# Mutations in a minibinder against a PDZ domain-containing protein

The target was a PDZ domain-containing protein from Euteleostomi.

Target sequence: TAGISFAIPSDKIRQFLAESYDRQKDAKKKYIGVRMMTLTPALAKELKTRHRDFPDITSGAYVMEVIAKTPAANGGLKDHDVIISINGQRISTATDVSAAIKRDDVLRIVVRRGNEDAILTIMPMEIDP

Starting binder sequence: NSSSSSSSEEIKELIKELLEILKRQGNDEVAKLFKFLDIDDMDDDDAENLLYYLIYELLRKSP

Structure prediction before any mutation:
């Protein structure tokens, strides 16, 4: 029975969500509504096997999910985009994107989408409205 | 500017737990996509982002 049905660690999840929300609220953190992570060669290889049109790059910030009704969604960011530049600065990691969101009020974001680049303008919003 | 290093190992352990749960629930695509990542050496921002993603995938796919 234990091997078929695993208990969801709901206490740990609730603790993480509560602490994350408080941390973001206290810091007055801005966001654009995207779940992303650093693209590595290993991740790029795996993504290429699932998406034939995934670009032939191995660094940047990979967009896992764009949250509906957010600045990212309204600005045209799409799942599976790879962020490669913001405001003229190269993006190599998800931390680079977070830094840009904190630093700037208007983000001119270049993404690699398939075999092309797309240029988006996104304005972060404050989490605690 | 610190990305909460004190809770970093808790986040990474929770990621591993959720990947196993998702795999056993048949969401093999998500688990397989991230199985090859070096979770222990992951940046704090990456780990937090991945954990959020997995939590919402778990909620979406829970039978």
């Amino acid at each position: 029975t234990a091997g078929i049905s695993f208990a969801i660690p709901s206490d740990k999840i609730r603790q993480f969500l509560a602490e994350s929300y408080d941390r973001q609220k206290d810091a007055k953190k801005k966001y654009i509504g995207v779940r992303m992570m650093t693209l590595t060669p290993a991740l790029a290889k795996e993504l290429k096997t699932r998406h034939r049109d995934f670009p032939d790059i191995t660094s940047g910030a990979y967009v896992m999910e764009v949250i509906a009704k957010t600045p990212a969604a309204n600005g045209g960011l799409k799942d599976h985009d790879v962020i490669i530049s913001i405001n003229g600065q190269r993006i190599s990691t998800a931390t680079d994107v977070s830094a840009a969101i904190k630093r700037d009020d208007v983000l001119r974001i270049v993404v690699r989408r398939g075999n092309e680049d797309a240029i988006l303008t996104i304005m972060p919003m404050e989490i605690d409205p | 500017n610190s990305s909460s290093s004190s809770s970093s190992e808790e986040i990474k352990e929770l990621i591993k737990e959720l990947l196993e749960i998702l795999k056993r629930q048949g969401n093999d695509e998500v688990a397989k996509l991230f199985k090859f990542l070096d979770i222990d050496d992951m940046d704090d921002d990456d780990a937090e982002n991945l954990l959020y993603y997995l939590i919402y995938e778990l909620l979406r796919k829970s039978p």

All structures and binding outcomes described here were computed, not measured.

1. With Tyr53Ser in the binder, predicted binding went down. Tyr53, on helix 3, had lain against target Arg35, Met64 and Glu65, and serine was probably too short to cover that surface. The variant could not be placed reliably on the target, and the starting design remained the parent sequence.

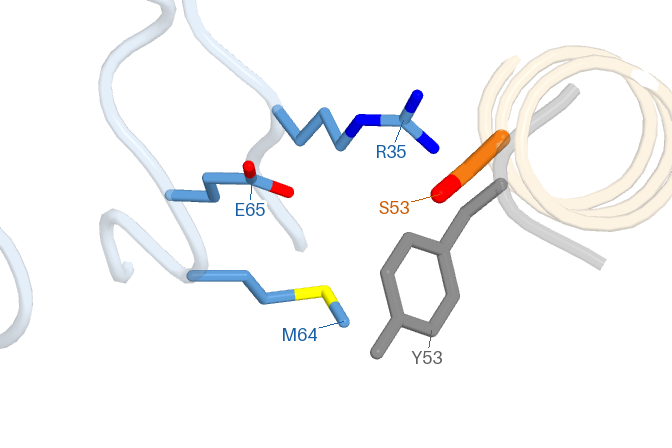
Tyr53Ser, with the old side chain in gray, the new one in orange and target Arg35, Met64 and Glu65 in blue. The close-ups each come from a single predicted structure, whose polar contacts are dashed; the description keeps to bonds found in a majority of the models.

2. When Asn49Leu was introduced, the computed verdict was weaker binding. Asn49, on helix 3, had touched target Met36 and hydrogen-bonded to its backbone. The new pose was uncertain, but leucine, though similar in size, cannot make that bond, which may explain the loss.

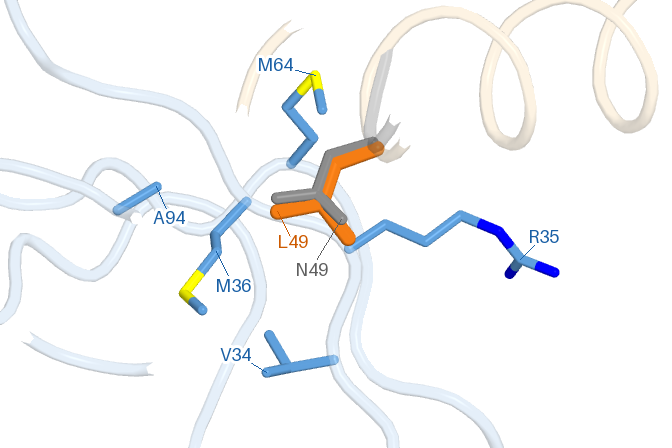
Asn49Leu, overlaid on the parent pose, near target Val34, Arg35 and Met36.

3. The predicted affinity of the Leu50Ser and Tyr52Lys design fell behind that of the parent sequence. On helix 3, Leu50 had rested on target Met37, while Tyr52 had covered target Phe16 and Leu17 and hydrogen-bonded to Ser20. Both mutations gave up hydrophobic surface, so either could have been responsible; no dependable pose emerged.

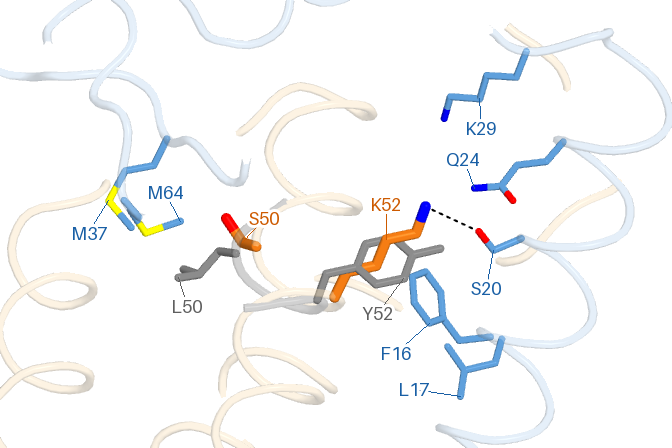
Leu50Ser and Tyr52Lys with target Phe16, Leu17, Ser20 and Met37.

4. The Asp45Tyr and Asp46Lys variant showed poorer modelled binding. Early in helix 3, Asp45 had hydrogen-bonded to target Thr95, while Asp46 had touched target Met37 and bonded to the backbone and side chain of Thr38. The variant's placement was unresolved. Lysine cannot replace a carboxylate as an acceptor, although the bulky tyrosine may also have contributed.

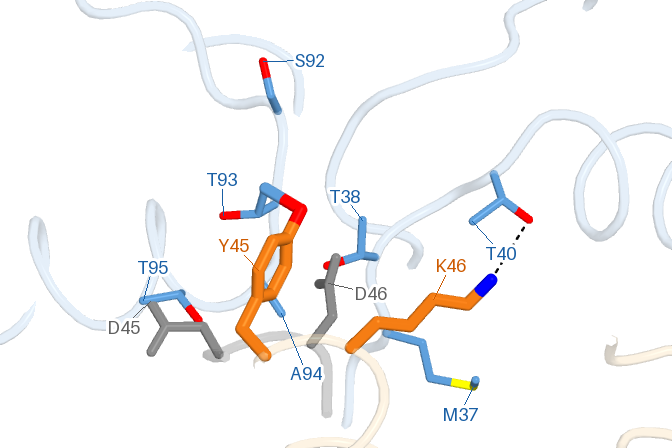
Asp45Tyr and Asp46Lys with target Met37, Thr38 and Thr95.

5. With Leu51Ala in helix 3, predicted binding went up. Alanine still reached target Phe16, and binder Leu14 now joined it there, while target Pro9 lost touch with binder Leu14 and Leu18, and target Met37 with binder Phe34. The smaller side chain may have let the helices settle differently around the aromatic ring. This design became the parent sequence.

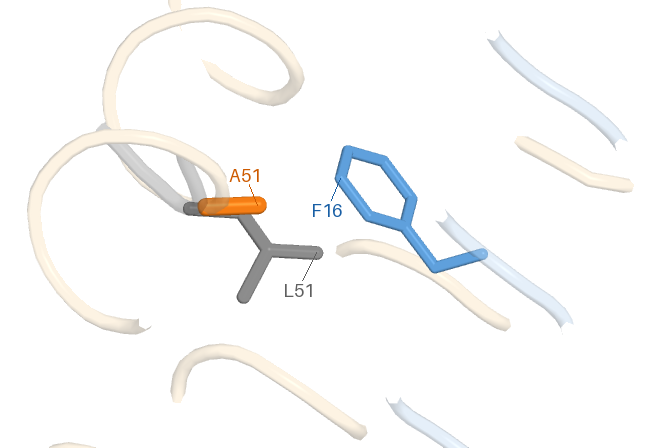
Leu51Ala beside target Phe16.

6. Introducing Glu48Leu and Tyr52Ala was predicted to impair binding. Both helix 3 positions still met target Phe16. However, Leu48 gave up hydrogen bonds to target Ser20 and Gln24 and a salt bridge to Arg23, and Ala52 no longer reached target Leu17 or Ser20. Hydrophobic contact alone seemed insufficient along this target helix, though the two effects could not be separated.

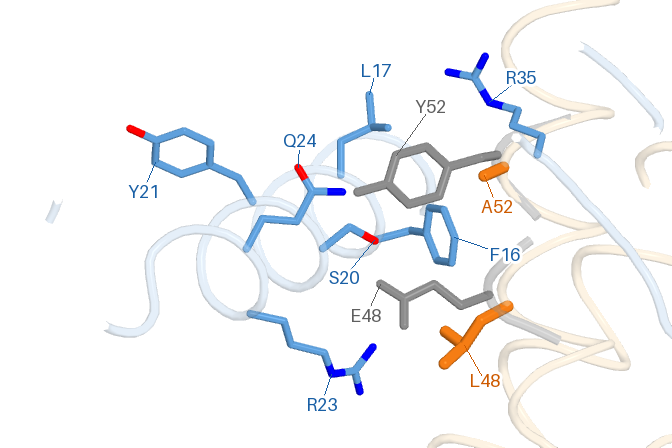
Glu48Leu and Tyr52Ala with target Phe16, Leu17, Ser20, Arg23 and Gln24.

7. The computed affinity of the Asp45Lys and Leu50Met design came out far behind the parent sequence. Binder Asp45 had hydrogen-bonded to target Thr95, whereas binder Leu50 had only grazed target Met37 and Met64. The charge reversal or the longer methionine could have been unfavorable, but without a trustworthy pose the size of the drop went unexplained.

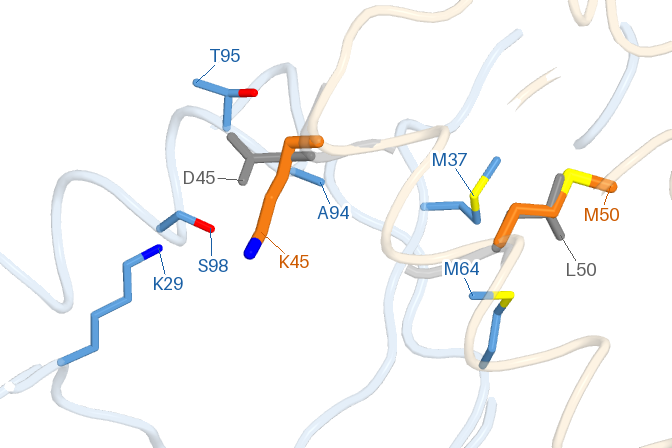
Asp45Lys and Leu50Met with target Met37, Met64 and Thr95.

8. The Ile11Met and Asp45Val variant showed better predicted binding. Met11, on helix 1, lay against target Phe16 as isoleucine had. Val45 traded the hydrogen bond to target Thr95 for packing against Ala94 and Thr95, whose methyl groups plausibly suited a small hydrophobe. Binder Glu48 also lost its bond to target Gln24. Neither mutation was tested alone, and both were carried forward.

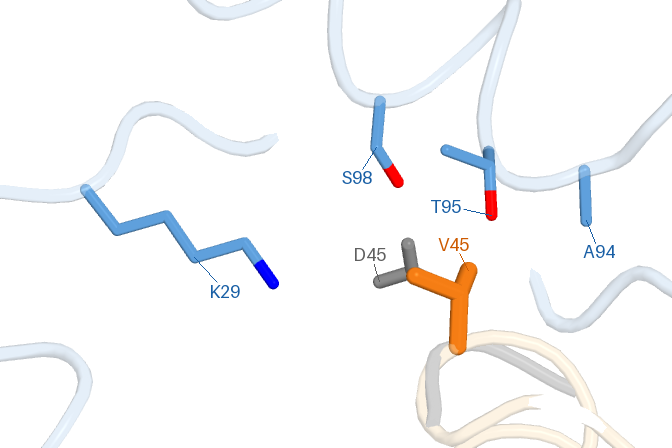
Asp45Val beside target Ala94, Thr95 and Ser98.

9. With Arg24Asn and Tyr56Phe, predicted binding stayed about level. On helix 1, Arg24 had no lasting partner, and asparagine merely brushed target Phe6. On helix 3, Phe56 leaned on target Arg35 just as tyrosine had, suggesting that the hydroxyl was dispensable here. Neither mutation was kept.

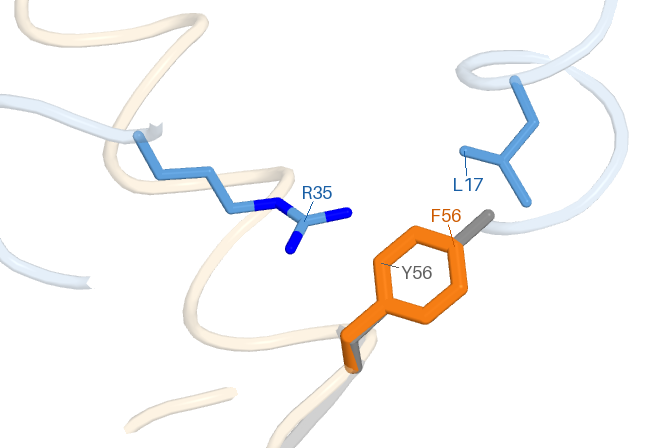
Tyr56Phe with target Leu17 and Arg35.

10. When Ser3Met and Lys32Arg were introduced, the computed verdict was improvement. In the binder's N-terminal loop, Met3 reached target Arg23, where serine had made no stable contact. On helix 2, Arg32 turned lysine's glancing approach to target Glu46 into a salt bridge, despite lying near the positive charge of target Arg50. Either gain might have helped, and both mutations entered the parent sequence.

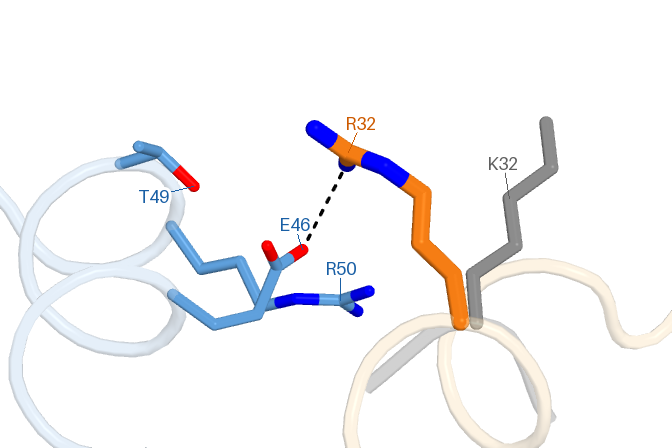
Lys32Arg with target Glu46, Thr49 and Arg50.

11. The predicted affinity of the Asn1Gln and Glu17Ser design came out roughly even with the parent sequence. The binder's first residue lost only faint contacts with target Arg23, Asp26 and Ala27. On helix 1, Ser17 gave up the packing and salt bridge with target Lys12, which apparently contributed little. The parent sequence was retained.

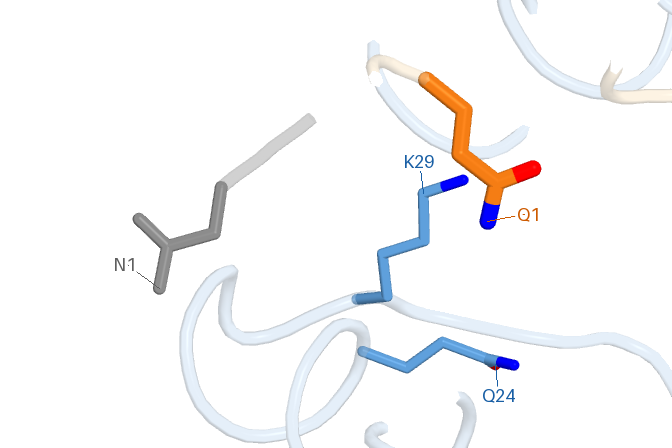
Asn1Gln, with the earlier binder overlaid on the new pose, near target Gln24 and Lys29.

12. The Ser7Glu and Glu10Arg variant showed stronger modelled binding. On helix 1, Glu10 had sat near the like charge of target Glu19, and arginine made a salt bridge there instead. Binder Glu7 bridged to target Arg23, although it also pressed against Glu19, which serine had scarcely reached. Binder Leu50 regained its packing on target Met37. Better charge matching was the likely reason, and the pair was carried forward.

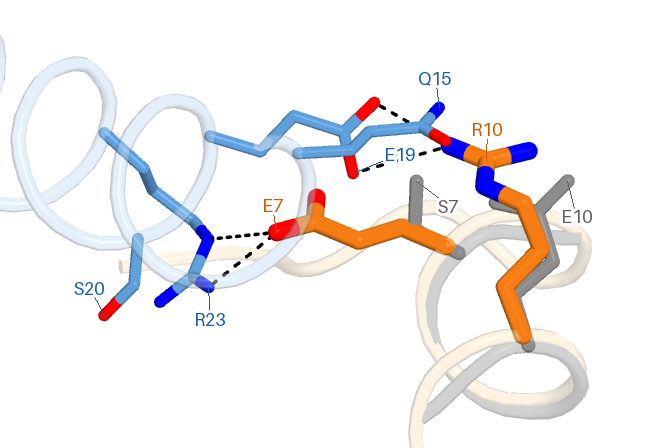
Ser7Glu and Glu10Arg with target Glu19 and Arg23.

13. With Phe36Ala and Tyr52Phe, predicted binding dropped. Binder Phe36, in a loop, had only skimmed target Glu46, and alanine made no lasting contact. Binder Phe52 still covered target Phe16, Leu17, Ser20 and Arg35 but could not hydrogen-bond to Ser20, and binder Leu50 came away from target Met37. The missing hydroxyl was a plausible cause, though it was not isolated.

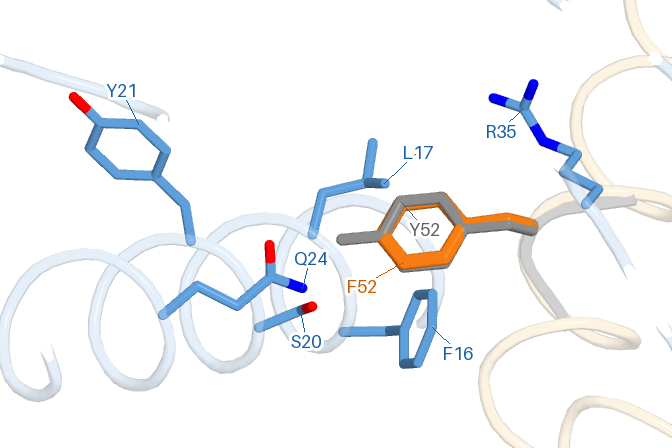
Tyr52Phe with target Phe16, Leu17, Ser20 and Arg35.

14. Introducing Glu17Ser and Tyr56Arg brought essentially no change in computed binding. Binder Ser17 again lacked the salt bridge to target Lys12. Binder Arg56 left target Arg35 to lie against Glu65 and Ile67, pairing with the glutamate's charge. Elsewhere, binder Leu18 met target Ile13, and binder Asn49 met target Arg35. Gains and losses may have cancelled, and the mutations were not kept.

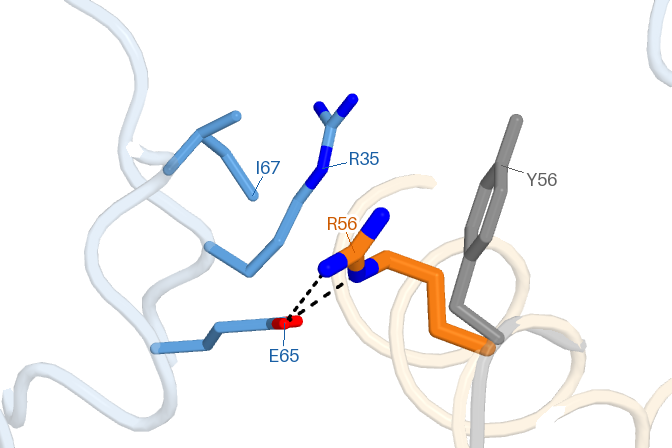
Tyr56Arg with target Arg35, Glu65 and Ile67.

15. The predicted affinity of the Tyr52Phe and Leu58Tyr design trailed that of the parent sequence. Late in helix 3, Tyr58 kept leucine's contact with target Ile8 and added Ile13. Binder Phe52 again preserved the packing but lost the bond to target Ser20. A second decline with a different companion mutation strengthened the case for that hydroxyl, without proving it.

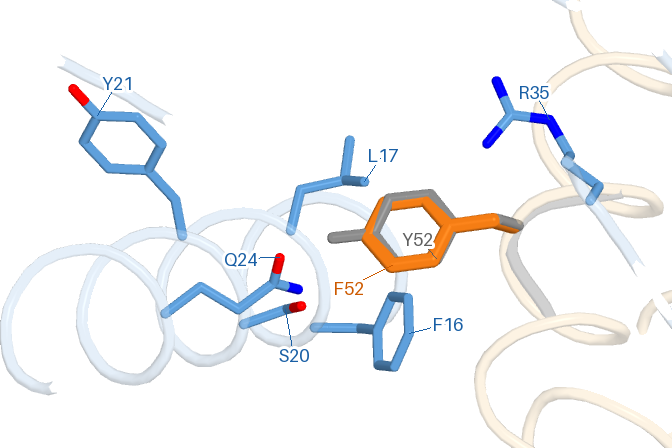
Tyr52Phe among target Phe16, Leu17, Ser20 and Arg35.

16. The Leu14Glu and Phe34Tyr variant showed much poorer predicted binding. On helix 1, Leu14 had nestled among target Lys12, Ile13 and Phe16, whereas glutamate only brushed Lys12, Gln15 and Phe16. On helix 2, Tyr34 lost phenylalanine's contact with target Met64. Binder Glu48 and Leu58 also parted from target Phe16 and Ile8, respectively, while binder Phe36 and Leu37 met target Glu46 and Leu43. A charge in a hydrophobic patch was probably costly, though the tyrosine could have shared the blame.

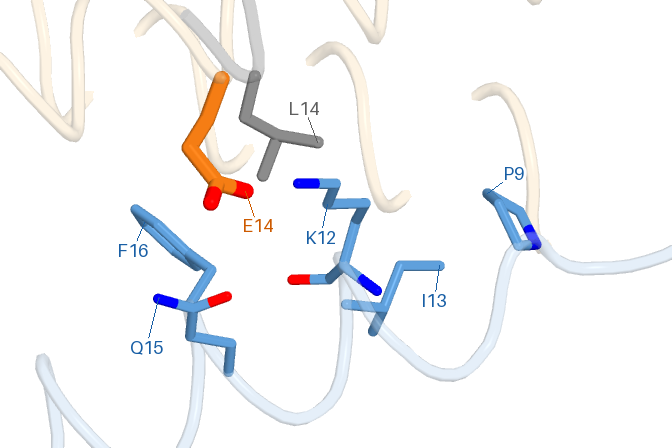
Leu14Glu with target Lys12, Ile13, Gln15 and Phe16.

Design 12 was the best overall, with a confidently modelled interface and far better predicted binding than the start. It carried Ser3Met, Ser7Glu, Glu10Arg, Ile11Met, Lys32Arg, Asp45Val and Leu51Ala.

Final binder sequence: NSMSSSESERMKELIKELLEILKRQGNDEVARLFKFLDIDDMDDVDAENLAYYLIYELLRKSP

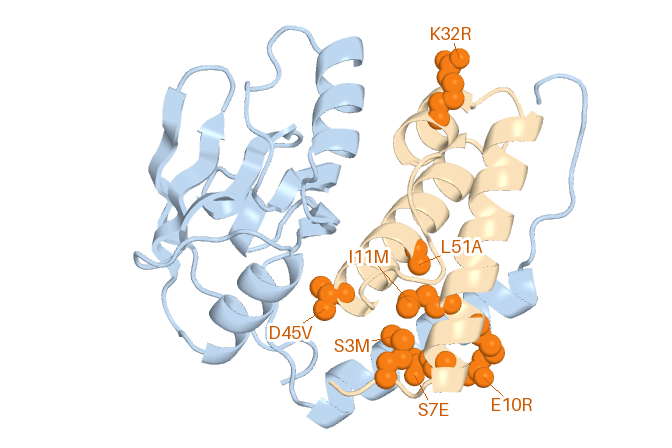
The final complex, with the target in pale blue, the binder in pale orange and side chains that differ from the start as orange spheres.

The predictions favored a hydrophobic cradle for target Ile13 and Phe16, built from binder Met11, Leu14, Ile55 and a small Ala51. Helix 3 carried much of the remaining interface: Tyr53 lay on target Met64 and Glu65, Asn49 and Asp46 bonded to the target backbone at Met36 and Thr38, and Glu48 and Tyr52 bonded to target Ser20. The favored designs also placed a small hydrophobe at binder position 45 and complementary charges at positions 7 and 10, opposite target Arg23 and Glu19. Binder positions 17, 24 and 56 appeared tolerant.

The predictions argued against shrinking binder Tyr53 to serine, removing the hydrogen-bonding groups at binder positions 46, 48, 49 and 52, or placing an acid at 14 or a lysine at 45. Only positions 49, 51 and 53 were mutated alone, so the other preferences remained inferences from paired mutations and modelled contacts.